The binder covers a patch of the target where an exposed loop runs beside several beta strands. The target is a DUF2911 domain-containing protein from Cytophagales, and the binder is a 122-residue nanobody.

Target sequence: MKYFILLIFLASFTQIEAQTNGASYKMSSNTVDEMDIVIKYERLKLNGRDVWGTEIPYNMVWKPGITKPPVLTIDRAAEIGQTKLTAGSYSIFTIPGNRYWTVMITPESEVYDQEKVLTTLQVPVKSTPGKVEQMQFSINNYGYVIFAWDNIHWSFEIDPL

Starting nanobody: QVQLAESGGGLVQAGGSLRLSCAASGRISDDDAFGWFRQAPGKERDFVAGILLIEDFTYYADSVKGRFTITRDNYKNTLYLQMDSLKPEDTAVYYCKGYMLTNTNEEYFSVWGQGTLVTVSS

Structure prediction before any mutation:
């Protein structure tokens, strides 16, 4: 019974979801120290655009996506950015910067609310060799959530409790 | 200072396979990123594949996705590009590029290899 539910869940997480208002979704998942981590986010491509500092201004709140921010789901308590979070679903918002991005974790919401920010992280911006055409969130085996798109990448750690 | 050396190029028939190597002469950190690029005659140098080491994240140009695989060998300080189902359009000089952090954390300290020629005959 538990394995049937898990298998269905894993299969669902590896597929591109149906569009919402013209957007399609991606999922990334991993299990780290028996904690399941899932990120669902909207598919977004460069399509020949320069995005940083133009379509996506620096120093302003940006939800990675078109209509909805990424949703991070954890099935156990974890520490993110010195804040302990319970199992549940959370939204990721950002403030892009040249050397650092600010990453804000909130309760699940489509709209950013500064007063509901649960934790804030400063993440150093690193360059990619060549451009990452499709925006990607991934989770490595050490509990890092990784963002990569266009010419940059950054990461932050989810530490199971 | 790190130097990069590509090897494994040669002549192969369409549909064949080659594996390119990019050996680093100095220390590679898990914070480093690497990419493969190629330049066909009369064209600009184009991105082929990239890897972010600590993230263990790979990504590919659409033209090679599903046919090429970038990997690393932690013991030999070497990166590989496995090229399968080669086409004449893959004929190019292939370059390895590294993006490495300096002691001052300059984001764009980068190094190119000297290239290795791949020729795919029809």
């Amino acid at each position: 019974m538990k394995y049937f539910i898990l298998l269905i869940f894993l299969a669902s997480f590896t597929q591109i979801e149906a569009q919402t208002n013209g957007a399609s979704y991606k999922m990334s998942s991993n299990t780290v120290d028996e904690m399941d981590i899932v990120i669902k986010y909207e598919r977004l491509k460069l399509n020949g655009r320069d995005v940083w500092g133009t379509e996506i201004p620096y120093n302003m709140v940006w939800k990675p996506g078109i209509t909805k921010p990424p949703v991070l789901t954890i099935d156990r308590a974890a520490e993110i950015g010195q804040t302990k979070l319970t199992a549940g679903s959370y939204s990721i918002f950002t403030i892009p910067g040249n050397r650092y991005w600010t990453v804000m974790i909130t309760p699940e919401s489509e709209v950013y609310d500064q007063e509901k920010v649960l934790t804030t992280l400063q993440v150093p911006v690193k360059s990619t060799p060549g451009k990452v055409e499709q925006m990607q969130f991934s989770i490595n085996n050490y509990g890092y959530v990784i963002f990569a798109w266009d010419n940059i990448h950054w990461s932050f750690e989810i530490d199971p409790l | 200072q790190v130097q990069l050396a590509e090897s494994g190029g040669g002549l192969v028939q369409a549909g064949g396979s080659l594996r390119l190597s990019c050996a680093a002469s100095g220390r590679i950190s898990d914070d480093d990123a690497f990419g493969w690029f190629r330049q066909a005659p009369g064209k600009e140098r184009d991105f082929v594949a990239g890897i972010l080491l600590i993230e263990d994240f790979t990504y590919y140009a659409d033209s090679v996705k599903g046919r090429f695989t970038i990997t690393r060998d932690n013991y030999k300080n070497t990166l590989y590009l496995q090229m399968d189902s080669l086409k004449p359009e893959d004929t190019a000089v292939y370059y390895c590029k590294g993006y490495m952090l300096t002691n001052t954390n300059e984001e764009y300290f980068s190094v190119w290899g000297q290239g290795t020629l791949v020729t795919v005959s029809s």

The target's loop spans Lys126 to Val132, and the strands contribute residues such as Gln136, Asn140, Ile146 and His153. Numbering is sequential along each chain and follows no antibody scheme. Each design makes one substitution in the parent, the best nanobody so far. All structures and binding outcomes here are predictions from modeling, and none is measured.

## Design 1: Tyr99Ile

The binder's Tyr99, in CDR3, rests against the target's Ser127 and Pro129. Is Tyr99Ile predicted to be harmful or helpful?

Result: Very helpful, apparently. Isoleucine keeps those contacts and also reaches the target's Thr128. A compact, branched side chain may fit this stretch of loop better than a broad ring. This design becomes the parent.

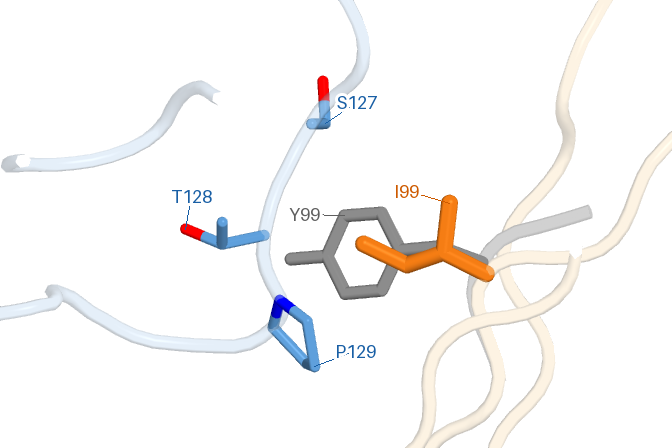
Tyr99Ile beside the target's Ser127, Thr128 and Pro129, with the old side chain gray, the new one orange and target residues blue. Only one of the repeated predictions is pictured each time, with dashes for its possible hydrogen bonds; a bond that most other predictions lack is treated as absent in the text.

## Design 2: Tyr59Leu

In CDR2, the binder's Tyr59 hydrogen-bonds to the backbone of the target's Pro129 and lies against Lys131 and Val132. How should Tyr59Leu rank against the parent in predicted binding?

Result: Far below it. The modeling finds no reliable docked arrangement. Leucine has neither the ring nor the hydroxyl, and losing them may loosen the hold on the loop.

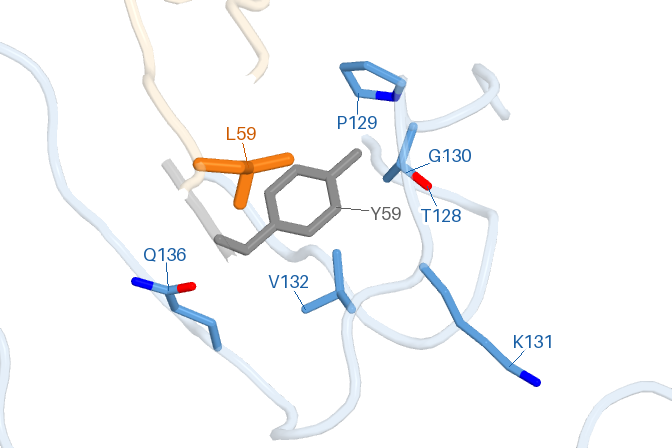
Tyr59Leu with the target's Thr128 through Val132 and Gln136.

## Design 3: Ile99Leu

The binder's Ile99 touches the target's Ser127, Thr128 and Pro129. Is Ile99Leu expected to make a stronger binder?

Result: No, it is predicted to bind about as well. Leucine meets the same residues, while the binder's Tyr108 gains contact with the target's Ser127, including a backbone hydrogen bond. Either aliphatic shape seems to fit, and the parent keeps isoleucine.

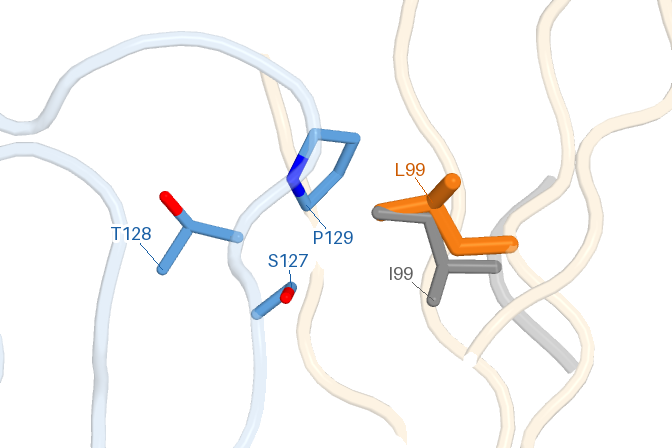
Ile99Leu beside the target's Ser127, Thr128 and Pro129.

## Design 4: Tyr59His

The binder's Tyr59 bonds to the target's Pro129 backbone and touches Lys131 and Val132. Does Tyr59His damage the modeled interface?

Result: Yes, binding likely suffers. Histidine meets the target's Gly130 and Val132 but misses the hydrogen bond, and the binder's Ile99 loses touch with Thr128. The smaller ring probably cannot match tyrosine's reach.

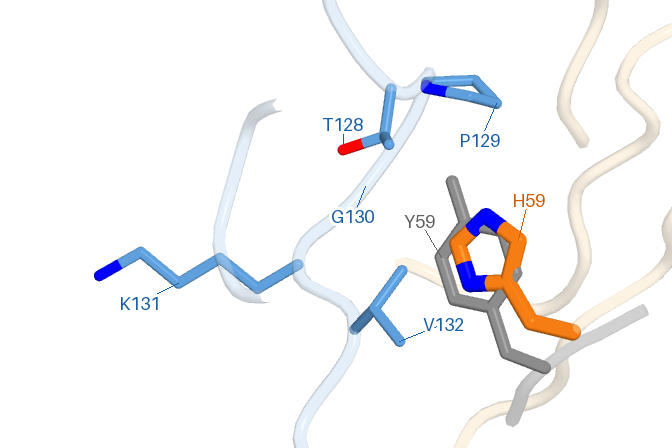
Tyr59His along the target's loop from Thr128 to Val132.

## Design 5: Ser110Asp

The binder's Ser110, in CDR3, has no consistent contact with the target. Is Ser110Asp harmful or helpful to predicted binding?

Result: Helpful, apparently. Aspartate makes no lasting contact either, so the contacts do not explain the gain. An effect on CDR3 shape or overall charge is possible. Asp110 is carried forward.

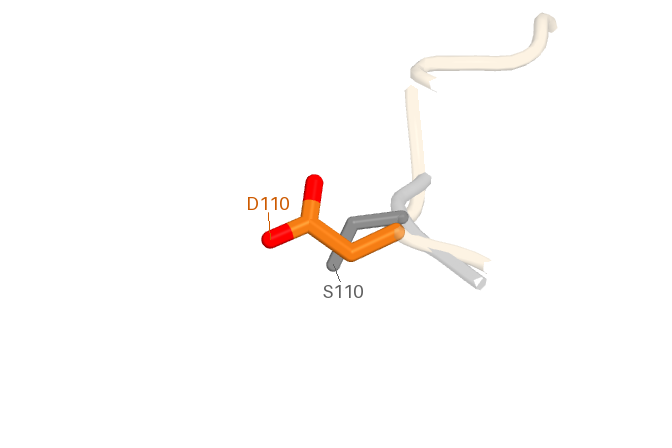
Ser110Asp, with no target residue near enough to draw.

## Design 6: Glu55Asn

In the parent, Glu55 of CDR2 leans on the target's Ile146. Where should Glu55Asn rank against the parent in modeled binding?

Result: Far above it. Asparagine keeps the Ile146 contact and hydrogen-bonds to the target's Ser138, while the binder's Tyr59 settles against Pro129. A short, neutral amide may suit this spot because it reaches the serine without putting a charge beside a hydrophobic residue. This is the new parent.

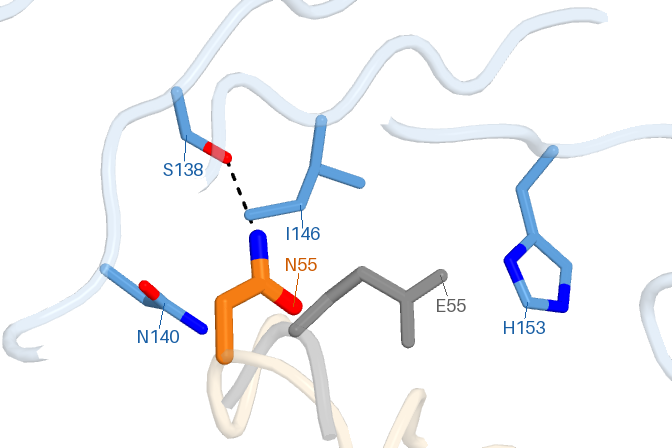
Glu55Asn among the target's Ser138, Asn140, Ile146 and His153.

## Design 7: Tyr59Val

The binder's Tyr59 now lies against the target's Pro129, Lys131 and Val132, with its backbone hydrogen bond intact. Is Tyr59Val predicted to bind more strongly?

Result: No, it is predicted to be much weaker. Valine only grazes the target's Pro129, Gly130 and Lys131. The binder's Phe37 also loses Pro129, and Ile99 loses Thr128, suggesting that tyrosine helps seat the loop against other binder residues.

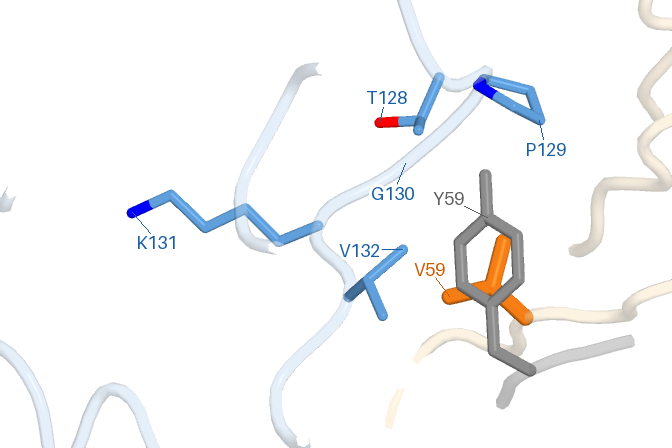
Tyr59Val beside the target's Thr128 through Val132.

## Design 8: Tyr59Ser

Serine, like the binder's Tyr59, has a hydroxyl, the group suited to bonding with the target's Pro129 backbone. Does Tyr59Ser damage the predicted interface?

Result: Yes, binding likely suffers badly. Serine just brushes the target's Lys131, and the binder's Phe37 loses Pro129. A hydroxyl seems of little use here without the ring that carries it out to the loop.

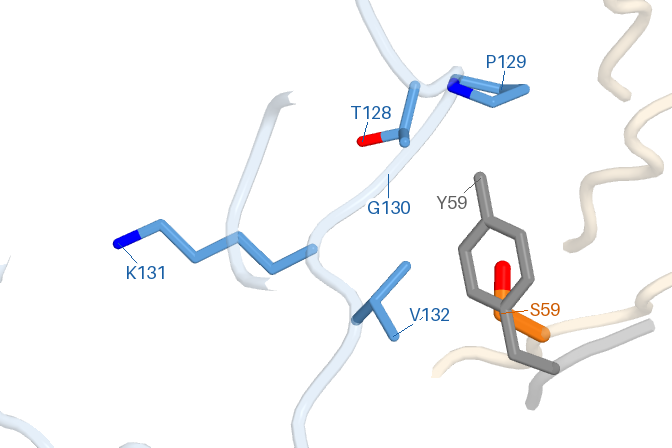
Tyr59Ser with the target's loop residues Thr128 to Val132.

## Design 9: Ile99Tyr

The binder's Ile99 sits against the target's Ser127, Thr128 and Pro129. Is restoring the starting residue with Ile99Tyr predicted to be harmful or helpful?

Result: Harmful, apparently. Tyrosine touches the same residues this time, so the contacts alone do not explain the drop. Together with designs 1 and 3, it suggests that an aliphatic side chain fits better than this bulky ring.

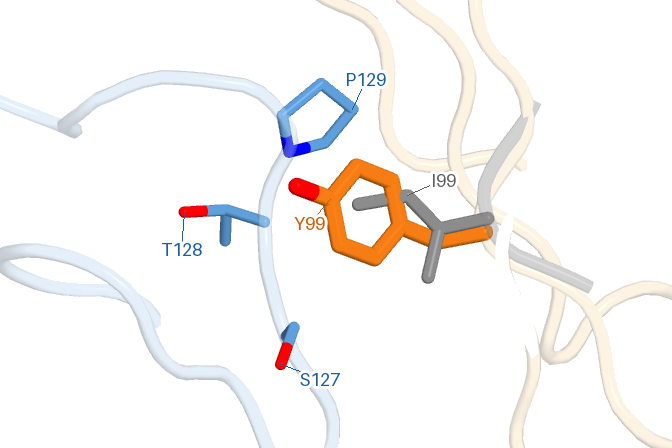
Ile99Tyr next to the target's Ser127, Thr128 and Pro129.

## Design 10: Tyr59Leu with a different parent

The parent has acquired Asp110 and Asn55 since design 2, and its Tyr59 holds the target's Pro129, Lys131 and Val132. How should Tyr59Leu rank against it in predicted binding?

Result: Below it. Leucine now has a modeled place against the target's Gly130 and Lys131, but the hydrogen bond is gone and the binder's Phe37 loses Pro129. Hydrophobic bulk alone appears unable to replace tyrosine.

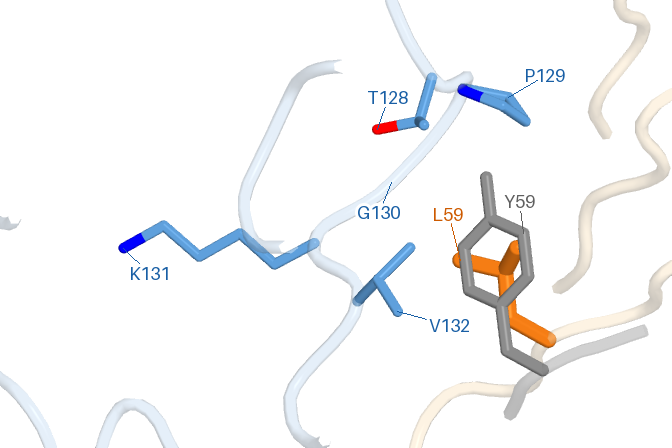
Tyr59Leu against the target's Thr128 through Val132.

## Design 11: Phe57Val

The binder's Phe57, in CDR2, spans the target's Val132 in the loop and Gln136 on a strand. Is Phe57Val expected to be a stronger binder?

Result: No, a far weaker one is predicted. Valine makes only glancing contact with the target's Gln136 and Ser138. It is probably too short to cover the surface that the ring bridges.

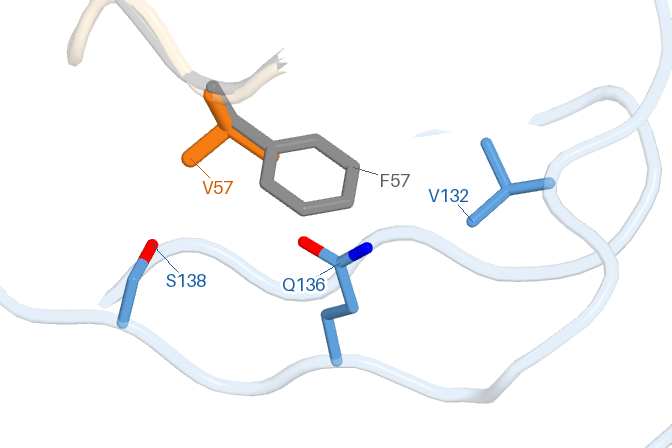
Phe57Val near the target's Val132, Gln136 and Ser138.

## Design 12: Tyr108Glu

In the parent's CDR3, Tyr108 rests against the target's Lys126. Does Tyr108Glu damage the modeled interface?

Result: No, it likely benefits binding. Glutamate touches the target's Lys126 and Ser127, hydrogen-bonding to both the backbone and the side chain of the serine. These bonds plausibly explain the gain. The nearby lysine may also favor a negative charge, though no salt bridge with it appears. Glu108 joins the parent.

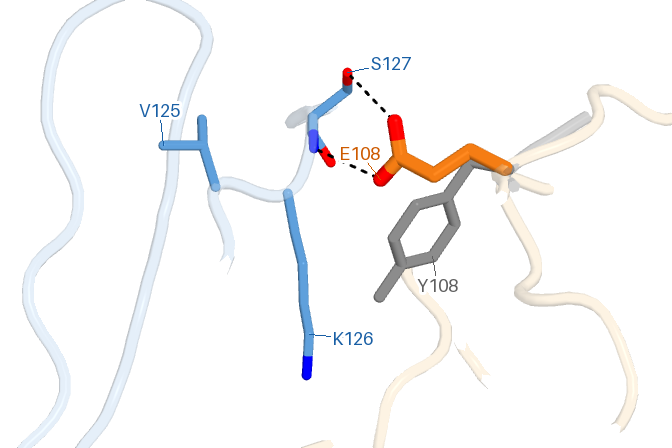
Tyr108Glu beside the target's Val125, Lys126 and Ser127.

## Design 13: Ala33Phe

The binder's Ala33, in CDR1, sits against the target's Pro129. Is Ala33Phe harmful or helpful in the prediction?

Result: Very harmful, apparently. Phenylalanine still touches the proline, but the nanobody shifts. The binder's Asp31 loses its salt bridge to the target's Lys126, Leu52 leaves His153, and Ile54 loses its backbone hydrogen bond to Asn140. New CDR2 contacts with the target's Gln134, Gln136 and Asn140 do not compensate. The ring likely needs more room than the site offers.

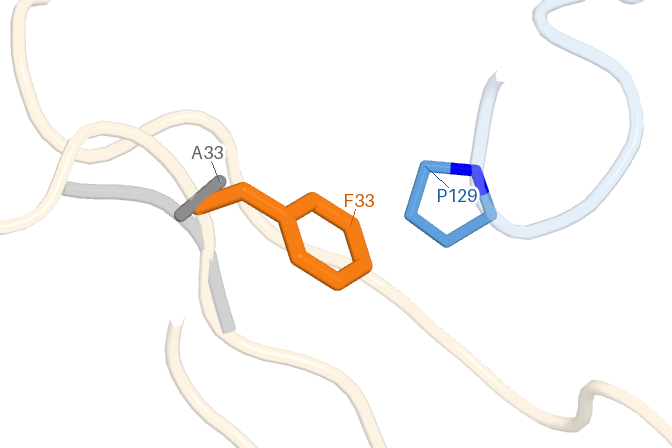
Ala33Phe at the target's Pro129, with the old binder laid onto the new pose.

## Design 14: Gly35Gln

The binder's Gly35, in CDR1, lightly brushes the target's Pro129. Where should Gly35Gln rank against the parent in predicted binding?

Result: Far below it. No trustworthy binding arrangement emerges. Glycine has no side chain, so glutamine may intrude on space that the target's loop needs.

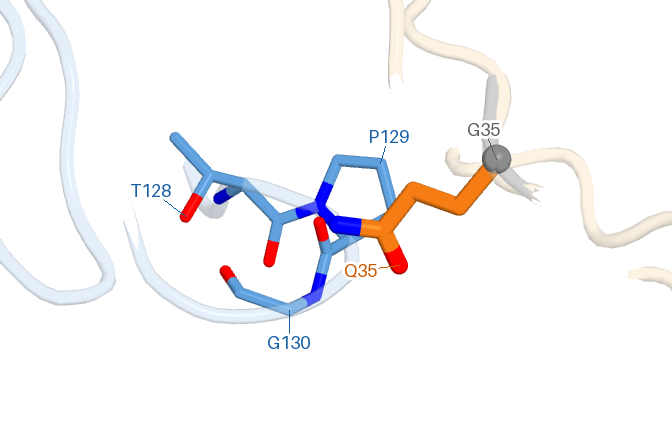
Gly35Gln laid onto the parent's pose, beside the target's Thr128, Pro129 and Gly130.

## Design 15: Gly35His

Gly35His puts a ring where the binder's glycine just reaches the target's Pro129. Is this variant predicted to be a stronger binder?

Result: No, it is expected to be much weaker. Again the modeling cannot place the nanobody with confidence, and crowding is a plausible cause.

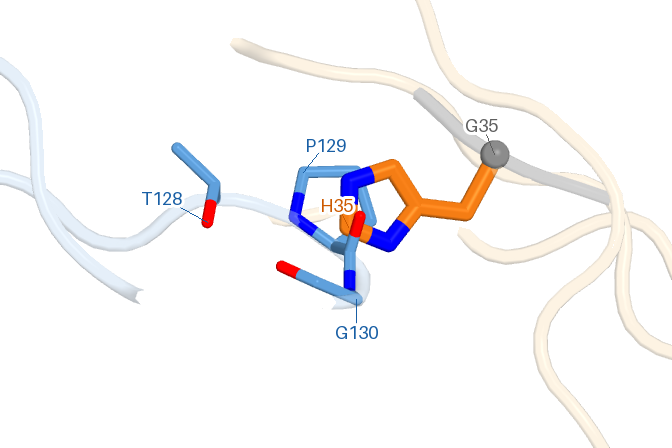
Gly35His overlaid on the parent's pose, with the target's Thr128, Pro129 and Gly130.

## Design 16: Asp31Asn

In CDR1, the binder's Asp31 forms a salt bridge with the target's Lys126. Does Asp31Asn damage the predicted interface?

Result: Yes, binding likely suffers greatly. Asparagine keeps no stable contact with the target. It is nearly the same shape as aspartate, which points to the lost negative charge as the cause.

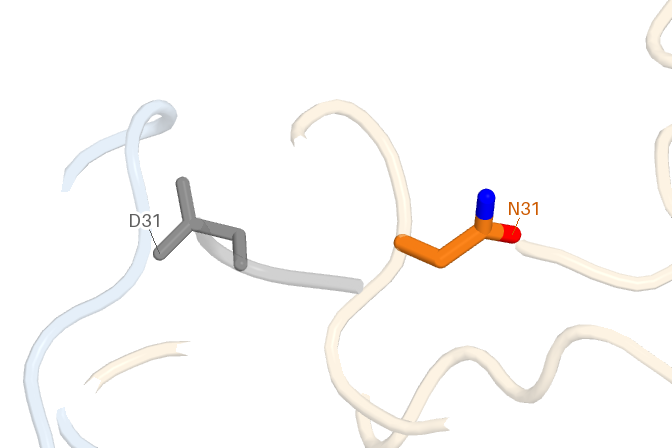
Asp31Asn with the old binder laid onto the new pose and no target residue close enough to draw.

## Design 17: Phe34Tyr

The binder's Phe34, in CDR1, only skims the target's Pro129. Is Phe34Tyr predicted to be harmful or helpful?

Result: Very harmful, apparently. Tyrosine skims the proline too, but the nanobody moves, giving up the same links to the target's Lys126, His153 and Asn140 as in design 13. The binder's Asp31 now hydrogen-bonds to Asn140, and Leu52 meets Val132. This position usually faces a nanobody's core, so the added hydroxyl may disturb CDR1 from within.

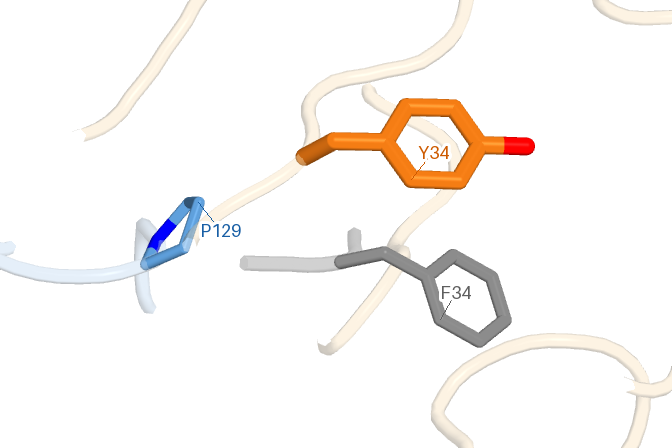
Phe34Tyr near the target's Pro129.

## Design 18: Gly35Ser

Gly35Ser adds a small side chain where the binder's glycine grazes the target's Pro129. How should it rank against the parent in modeled binding?

Result: Far below it. Serine makes fuller contact with the proline, yet more contact need not mean a better fit. Given the outcomes for glutamine and histidine, even a small side chain may crowd this spot.

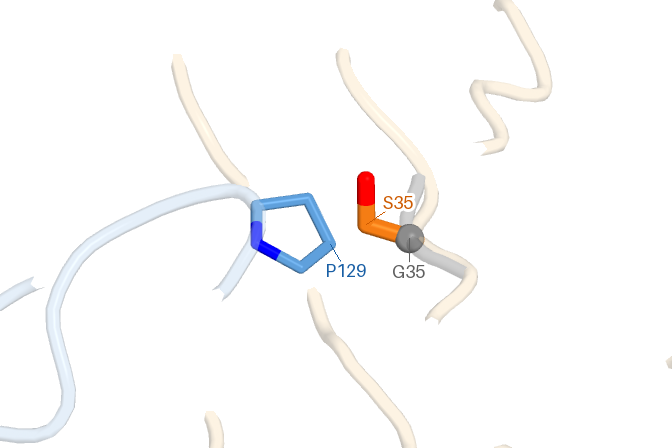
Gly35Ser beside the target's Pro129.

## What this target wants

The best overall is design 12, which carries Glu55Asn, Tyr99Ile, Tyr108Glu and Ser110Asp. It has a confidently modeled interface and is predicted to bind far better than the starting nanobody.

Final nanobody: QVQLAESGGGLVQAGGSLRLSCAASGRISDDDAFGWFRQAPGKERDFVAGILLINDFTYYADSVKGRFTITRDNYKNTLYLQMDSLKPEDTAVYYCKGIMLTNTNEEEFDVWGQGTLVTVSS

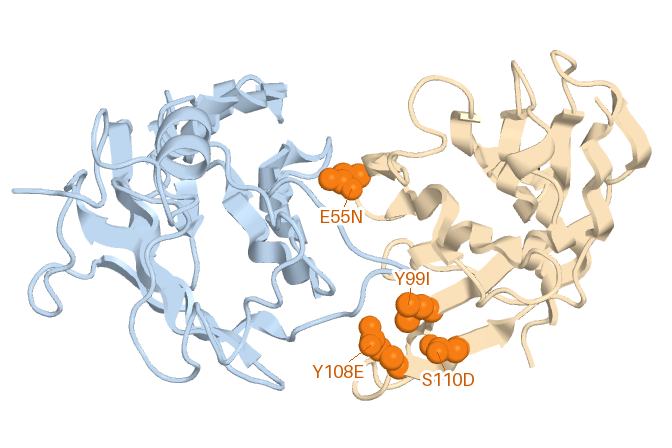
The final complex, with the target pale blue, the binder pale orange and side chains that differ from the start as orange spheres.

The predictions favor a close fit around the target's Pro129, which meets the binder's Ala33, Phe37, Phe47, Tyr59 and Ile99. Position 59 does best with tyrosine, whose ring lies along the loop and whose hydroxyl can reach its backbone. Position 99 prefers isoleucine or leucine to tyrosine.

At the Lys126 and Ser127 end of the target's loop, the predictions favor acidic binder residues: Asp31 for the salt bridge and Glu108 for hydrogen bonds. Asp110 also helps, for reasons the contacts leave open. Over the strands, they favor the large ring of the binder's Phe57 and the short, neutral Asn55, which bonds to the target's Ser138.

The changes to avoid, by these predictions, are shrinking the binder's Tyr59 or Phe57, neutralizing Asp31, and adding bulk at Ala33, Phe34 or Gly35, where even one extra hydroxyl can be costly.